The target is a DNA-binding helix-turn-helix protein from Selenomonas, possibly a single domain of it: MLNIERGEGEVRETKKKTNLLVARVASGKTQRQVAQEAQINERVYQNYEYDENEPRIRTAIRIADALGVKDVRSLWGGNPVRA

The starting binder is a nanobody, numbered sequentially along its chain: EVQLVESGGGLVQPGGSLRLSCAASGRISSINVMGWFRQAPGKGRELVASIIISNGEKYYPDSVEGRFTISRDNAKRMVYLQMNSLRAEDTAVYYCAALVLDSSGKYHKYWGQGTQVTVSS

Co-folded model of the target and the binder:
């Protein structure tokens, strides 16, 4: 019936919907804006959004500041505040 | 296909309050962010509030922080914007928006038709 959405071939996009991506969109900022404010290259920032690399702690803090996020665990942590 | 319908706009005096509502319908299970934008005459749309659906985190620009509050009713697929201490510069058409990550891995933004808010003495 409508069970096609679970197959690998049905969803071949490998990009992951990361907490960082969602937070950036919620903040209303572009990838370029966040990268500039965090003092990193835009492509480097994009790799973080796609979970292809992760930032060192100081860079993570600058990104969180750029996004207005107080708790970096909401972006890269394993223990969410909610459920 | 996400459909968004705003309501609650109107005329209000400076210092007054207004509450906007946004009803979402259609394929809403994949909405990641809902928010409110506004557009004053001759200006582009600007974000005034957003909320991440999965965790409830909220975002506001400095121009409205402390005066506007976004909230949602999980059971009714509704998002609200409480606007307090309204000023003349808040006059604009207010749009509800939703961000959806589609099955191709791209994100899409959906807009409602807008509701007019006019702050005038």
């Amino acid at each position: 019936m409508l069970n096609i959405e679970r197959g690998e071939g049905e969803v071949r996009e490998t990009k992951k919907k990361t907490n960082l991506l969602v937070a950036r969109v919620a903040s209303g900022k572009t990838q370029r804006q966040v990268a500039q404010e965090a003092q990193i290259n835009e492509r480097v920032y994009q790799n973080y959004e796609y979970d292809e690399n992760e930032p060192r702690i100081r860079t993570a803090i600058r990104i969180a500041d750029a996004l207005g996020v107080k708790d970096v665990r909401s972006l890269w942590g394993g223990n969410p505040v909610r459920a | 296909e996400v459909q968004l319908v705003e309501s609650g706009g109107g005329l209000v005096q400076p210092g007054g309050s207004l509450r906007l509502s946004c009803a979402a319908s259609g394929r809403i299970s994949s909405i990641n962010v809902m928010g409110w934008f506004r557009q004053a005459p001759g200006k582009g749309r600007e974000l005034v509030a957003s909320i991440i659906i999965s965790n409830g985190e909220k975002y506001y620009p400095d121009s409205v922080e402390g005066r506007f509050t976004i909230s949602r009713d999980n059971a009714k697929r509704m998002v609200y914007l409480q606007m307090n201490s309204l000023r003349a510069e808040d006059t604009a058409v207010y749009y509800c928006a939703a961000l959806v990550l589609d099955s191709s891995g791209k994100y899409h933004k959906y807009w409602g038709q807008g509701t007019q808010v006019t702050v005038s003495s």

All structures and binding outcomes here come from computation, not from measurement.

How does the Tyr59Phe mutant bind compared with the starting design?

Result: It is predicted to bind more tightly, and becomes the template. In the binder's CDR2, Tyr59 rests against target Ala26, Ser27 and Val69. Phe59 keeps these contacts and adds Ala23 and Leu67, while binder Glu57 now reaches Val69. Losing the hydroxyl probably lets the ring settle into this largely nonpolar patch.

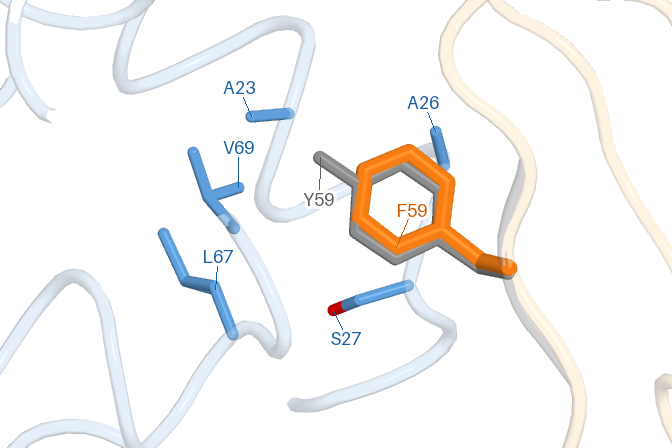
Tyr59Phe beside target Ala23, Ala26, Ser27, Leu67 and Val69, with the old side chain gray, the new one orange and the target blue. Each close-up shows one of several predicted models, with close polar atoms joined by dashes; only those that persist from model to model count as bonds in the text.

Would swapping the template for Asn32Asp + Leu101Ile improve binding?

Result: Yes, an improvement is predicted, and both changes are kept. In CDR1, Asn32 only grazes target Lys17 and Val22, whereas Asp32 forms a salt bridge with Lys17. In CDR3, Leu101 touches only Lys17; Ile101 adds a backbone hydrogen bond to it and contacts with Leu21, Val22 and Val25 as the pose shifts. Charge pairing and nonpolar packing may both help.

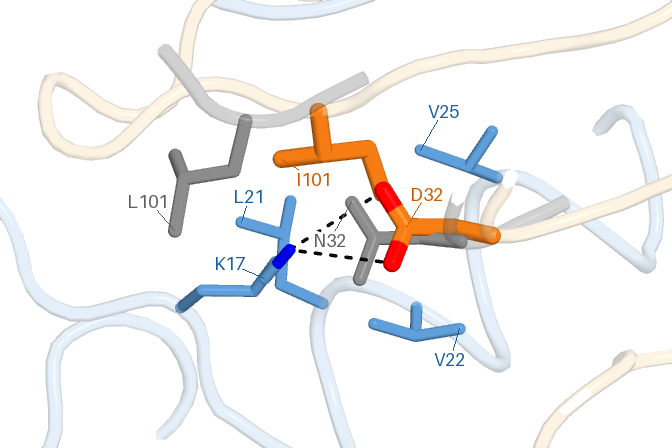
Asn32Asp + Leu101Ile with target Lys17, Leu21, Val22 and Val25.

What effect does Asp32Asn + Phe59Val + Ser104Glu have on affinity?

Result: Predicted affinity falls sharply, so the template stays. The mutant cannot be placed reliably on the target, leaving its contacts unknown. It gives up the charge that pairs with target Lys17 and the ring that spans Ala23 to Val69, plausibly costly losses. Ser104 in CDR3 only brushes target Arg12 and Lys15.

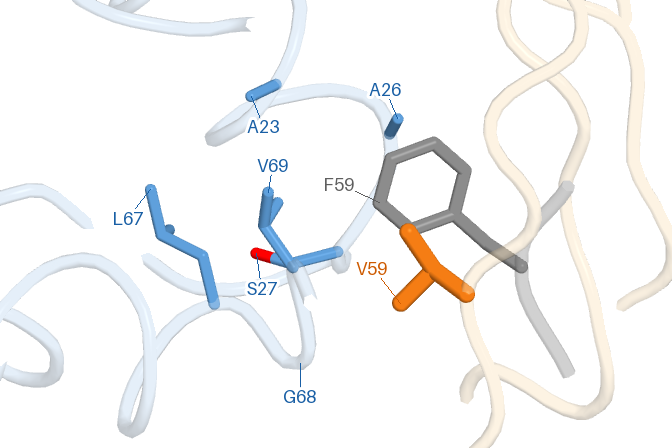
Phe59Val with target Ala23, Ala26, Ser27, Leu67 and Val69.

Is Ser54Ala expected to enhance or reduce affinity?

Result: It is expected to do neither, and is not adopted. Neither side chain at this CDR2 position makes a steady contact with the target. Binder Ser50 loses its packing against target Ala26, at no evident cost.

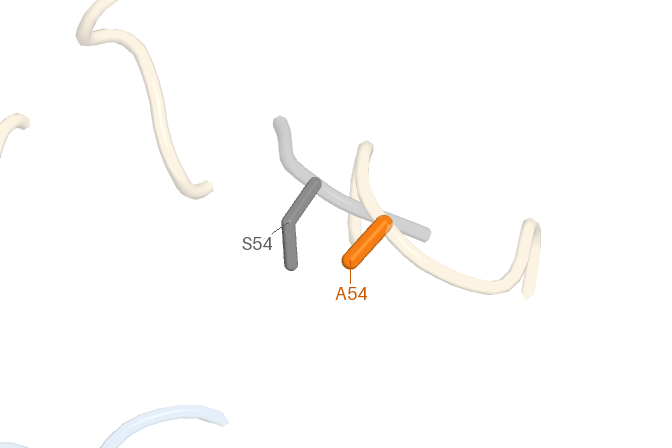
Ser54Ala, with no target residue near enough to be drawn.

How does Ile52His + Phe59Ser + Tyr110Lys bind compared with the template?

Result: It is predicted to bind far more weakly, and is dropped. No dependable pose emerges. In the template, CDR2 residues Ile52 and Phe59 together cover target Val22, Ala23, Ala26, Leu67 and Val69, and polar replacements probably suit that surface poorly. Tyr110 in CDR3 has no steady contact to lose, though its share of the decline is unknown.

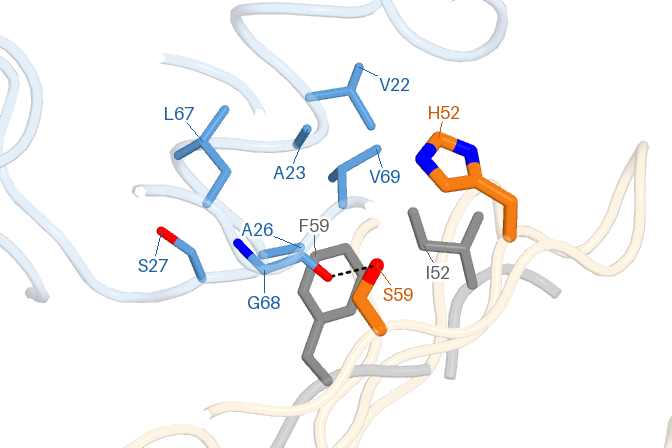
Ile52His and Phe59Ser with target Val22, Ala23, Ala26, Leu67 and Val69.

Would replacing the template with Tyr107Phe improve binding?

Result: No, the prediction is a lateral move, and Tyr107 stays. This CDR3 tyrosine touches target Glu8, Gly9 and Val25; in a shifted pose, phenylalanine retains only Val25. The hydroxyl and the other two contacts seem dispensable.

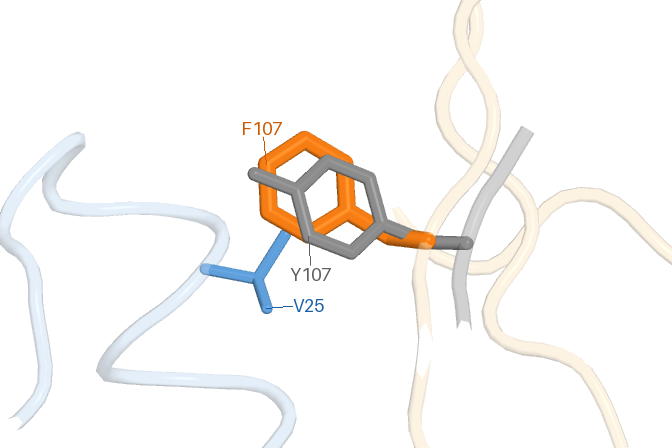
Tyr107Phe beside target Val25.

What does Ser50Met + Asn55Ala + His108Leu do to affinity?

Result: Computed affinity drops steeply, and the template stands. In CDR2, Met50 still touches target Ala26 but lacks the serine's hydrogen bond to its backbone. The pose shifts, taking binder Ile52 off Ala26 and Phe59 off Ala26 and Ser27. New contacts do not compensate: Ala55 in CDR2 meets target Ser74, Leu108 in CDR3 meets Ile4 and Arg6, and binder Glu57 hydrogen-bonds to the Lys70 backbone. The bulk of Met50 is a plausible cause, though it is not tested alone.

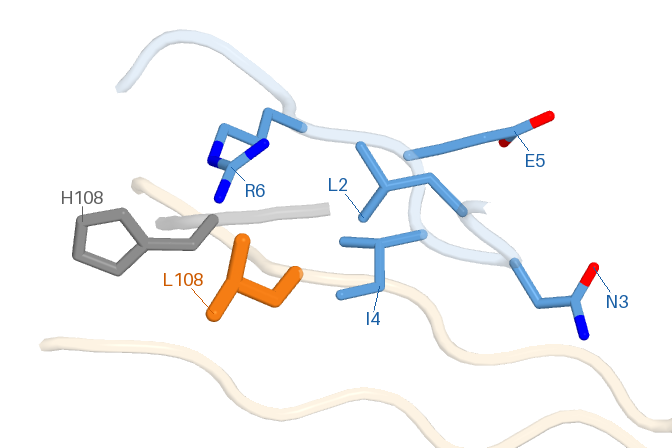
His108Leu with target Leu2, Asn3, Ile4, Glu5 and Arg6.

Should Ser104Asn enhance or reduce affinity?

Result: Neither is expected, so Ser104 remains. Serine skims target Arg12 and Lys15, and asparagine skims Glu13, Thr14 and Lys15. Such glancing contacts probably contribute little.

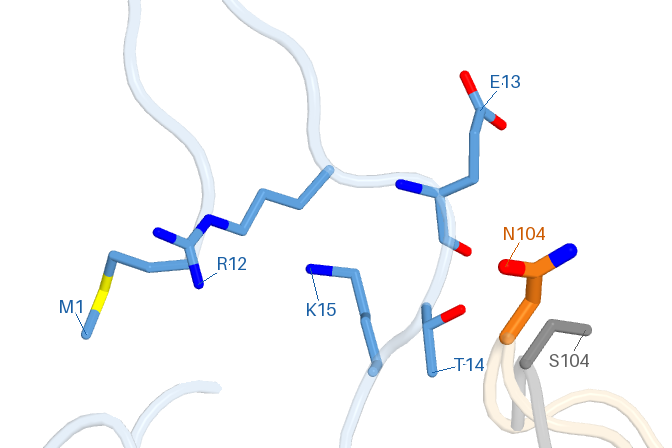
Ser104Asn near target Arg12, Glu13, Thr14 and Lys15.

How does the Lys106Arg mutant compare with the template in binding?

Result: It is predicted to bind about as well, and is not kept. Lys106 in CDR3 lies against target Val11, while arginine lies against Arg6. Any gain in packing may be offset by bringing two positive charges together.

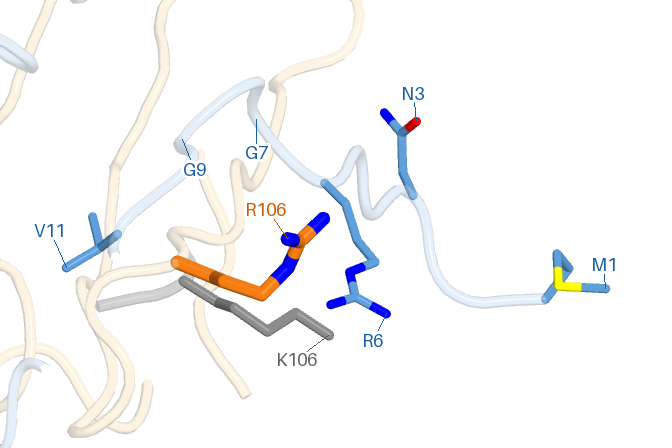
Lys106Arg near target Arg6 and Val11.

Would exchanging the template for Ile53Thr + Ser54Ala + Leu99Phe improve binding?

Result: Yes, the model predicts an improvement, and this mutant becomes the template. CDR2 positions 53 and 54 have no steady target contact before or after. In CDR3, Phe99 takes over the leucine's contact with target Val25. Binder Ser103 gains a backbone-to-backbone hydrogen bond with Lys17, while Asp32 loses packing against that lysine but keeps the salt bridge. The larger ring may seat CDR3 better, but only Ser54Ala has been tried alone, and it was neutral.

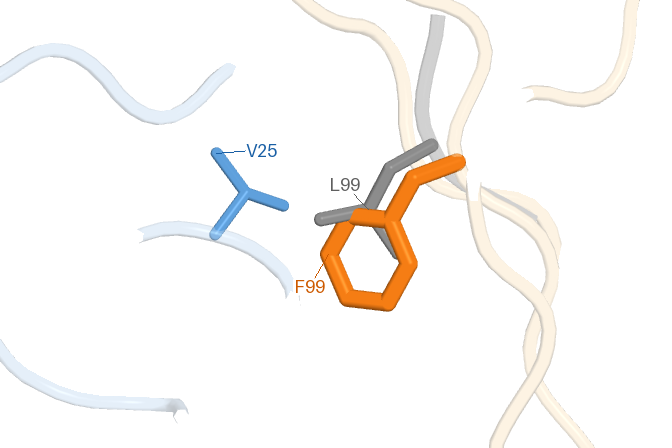
Leu99Phe beside target Val25.

How does Ile101Met + Asp102Tyr + Lys106Phe affect affinity?

Result: Predicted affinity decreases, and these CDR3 changes are discarded. Met101 keeps the backbone hydrogen bond to target Lys17 and the contacts with Val22 and Val25, but trades packing against Lys17 for Leu21. Tyr102, like the aspartate, hardly reaches Lys17. Phe106 meets Arg6 and Val11, where lysine only grazed Ile4. The contacts do not clearly explain the decline.

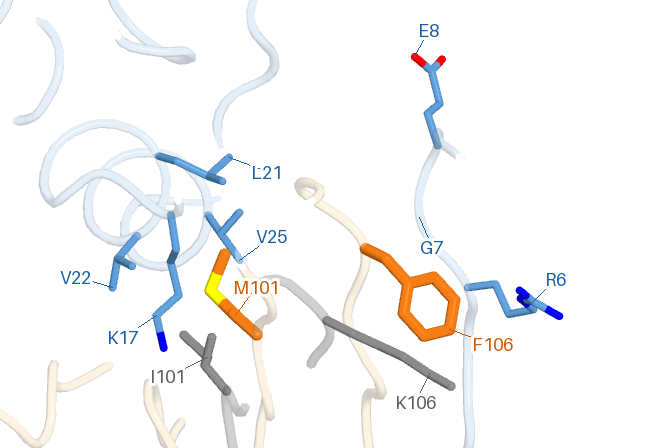
Ile101Met and Lys106Phe with target Arg6, Lys17, Leu21, Val22 and Val25.

Is Ser104Glu + Lys106Trp expected to be enhancing or reducing?

Result: It is expected to reduce affinity, so the template is retained. Glu104 stays peripheral, brushing target Thr14 and Lys15 without a salt bridge, and Trp106 leans on Arg6. Binder Asp32 and Ile101 gain packing against Lys17 and Leu21 respectively, but Ser103 loses its backbone bond to Lys17. The larger side chains may disturb the lie of CDR3.

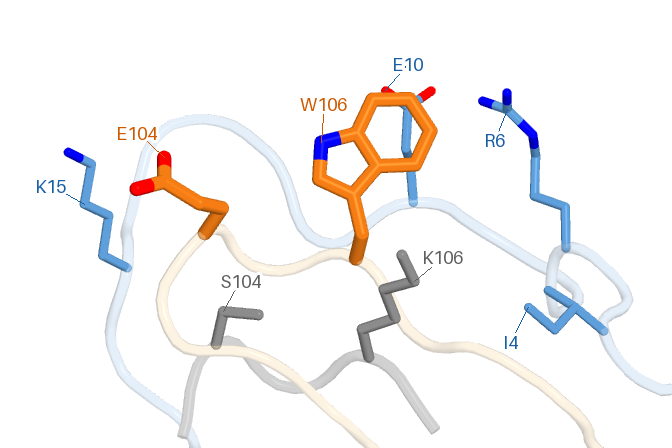
Ser104Glu + Lys106Trp with target Ile4, Arg6, Glu10 and Lys15.

How does Ser50Ala + Tyr107Pro + Lys109Pro bind relative to the template?

Result: It is modelled to bind much more weakly, and is set aside. The pose is different: Ala50 touches target Val22 instead of hydrogen-bonding to Ala26, and Pro107 meets Val25, Gly28 and Lys29. Lys109 in CDR3 had a salt bridge with target Glu5 and a backbone hydrogen bond with Asn3; proline, with no charge or backbone NH, makes neither. Losing polar anchors in two loops probably accounts for the fall.

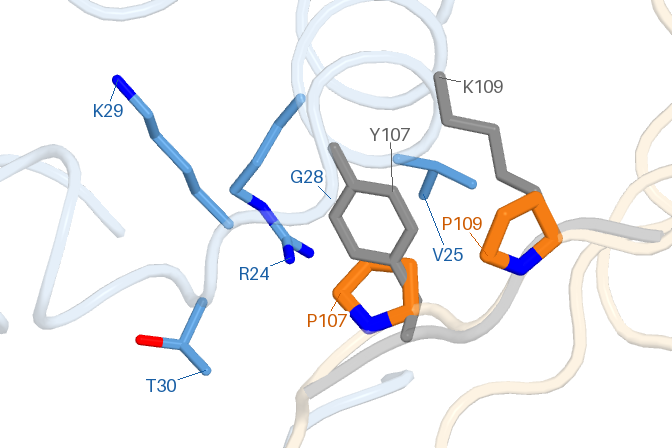
Tyr107Pro and Lys109Pro with target Arg24, Val25, Gly28 and Lys29.

Would swapping in Ile28Thr + Phe59Tyr improve on the template?

Result: No, a large setback is predicted, and neither change is kept. Position 28 in CDR1 has no steady target contact either way. Restoring Tyr59 forfeits target Ala23 and Leu67, and as the pose shifts, binder Glu57 leaves Val69 and Ser103 loses its bond to Lys17. This mirrors the first mutant, pointing to the hydroxyl as the likely cause.

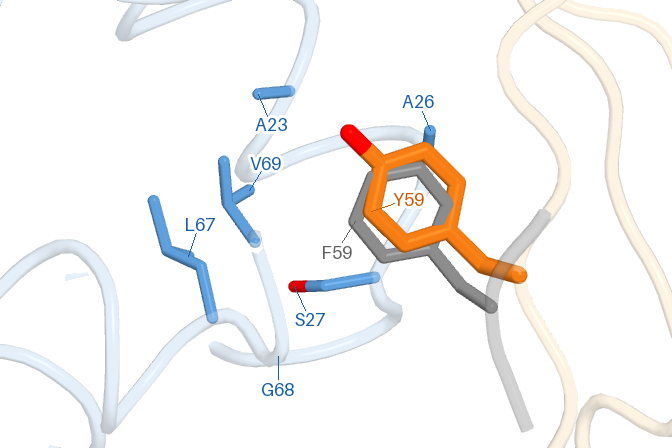
Phe59Tyr with target Ala23, Ala26, Ser27, Leu67 and Val69.

What is the effect of Ile101Leu + Gly105Leu on affinity?

Result: Predicted affinity decreases greatly, and the template holds. Leu101 loses target Val22, Val25 and the backbone bond to Lys17, though it touches Lys17 and Leu21. Leu105 presses against the target's Lys15, Lys16, Lys17, Leu21 and Tyr50, where glycine made only slight contact. The pose shifts, breaking hydrogen bonds from binder Ser103 to Lys17 and from Glu57 to Ser74. Leucine may fit position 101 poorly, crowd CDR3 at 105, or both.

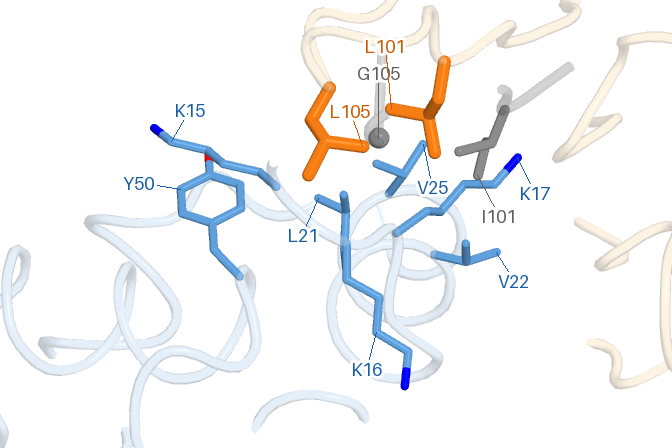
Ile101Leu + Gly105Leu with target Lys15, Lys16, Lys17, Leu21, Val22, Val25 and Tyr50.

Is Ser50Tyr expected to raise or lower affinity?

Result: It is expected to lower it strongly, so Ser50 stays. The tyrosine touches target Ala26 but makes no hydrogen bond to its backbone. The pose shifts, separating binder Leu47 from Ser27, Ile52 from Ala26 and Glu57 from Val69. Methionine and alanine also lacked this bond, suggesting that the site needs both small size and a well-placed hydroxyl.

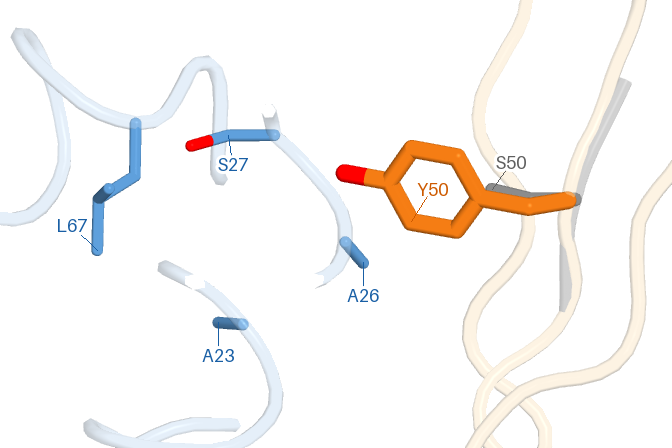
Ser50Tyr with target Ala23, Ala26, Ser27 and Leu67.

The best design carries Asn32Asp + Ile53Thr + Ser54Ala + Tyr59Phe + Leu99Phe + Leu101Ile and is predicted to bind far better than the start, with a confidently modelled interface: EVQLVESGGGLVQPGGSLRLSCAASGRISSIDVMGWFRQAPGKGRELVASIITANGEKFYPDSVEGRFTISRDNAKRMVYLQMNSLRAEDTAVYYCAAFVIDSSGKYHKYWGQGTQVTVSS

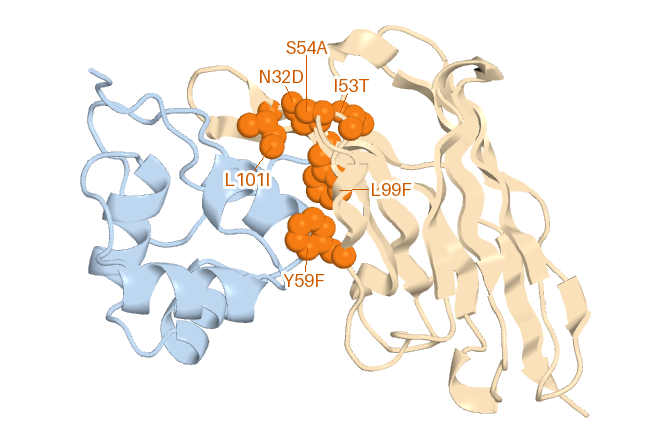
The final complex, with the target pale blue, the binder pale orange and side chains that differ from the start as orange spheres.

The predictions favor nonpolar cover for the target's helical surface from Val22 to Ser27 and the adjoining Leu67 and Val69. Binder Val33, Leu47, Ile52 and Phe59 supply it around Ala26 and Ser27, while Phe99, Ile101 and an aromatic ring at 107 gather around Val25. The clearest single-change evidence supports phenylalanine over tyrosine at 59 and serine over tyrosine at 50, where it bonds to the Ala26 backbone.

The favored design also has polar anchors: Asp32 and the backbones of Ile101 and Ser103 hold target Lys17, Glu57 bonds to Ser74, and Lys109 engages Asn3 and Glu5. Conservative changes at binder positions 54, 104, 106 and 107 make little predicted difference. The predictions argue against replacing Ser50 and, on evidence from combined changes, against polar residues at 52, small ones at 59, bulky hydrophobes at 105 or 106, and prolines at 107 and 109.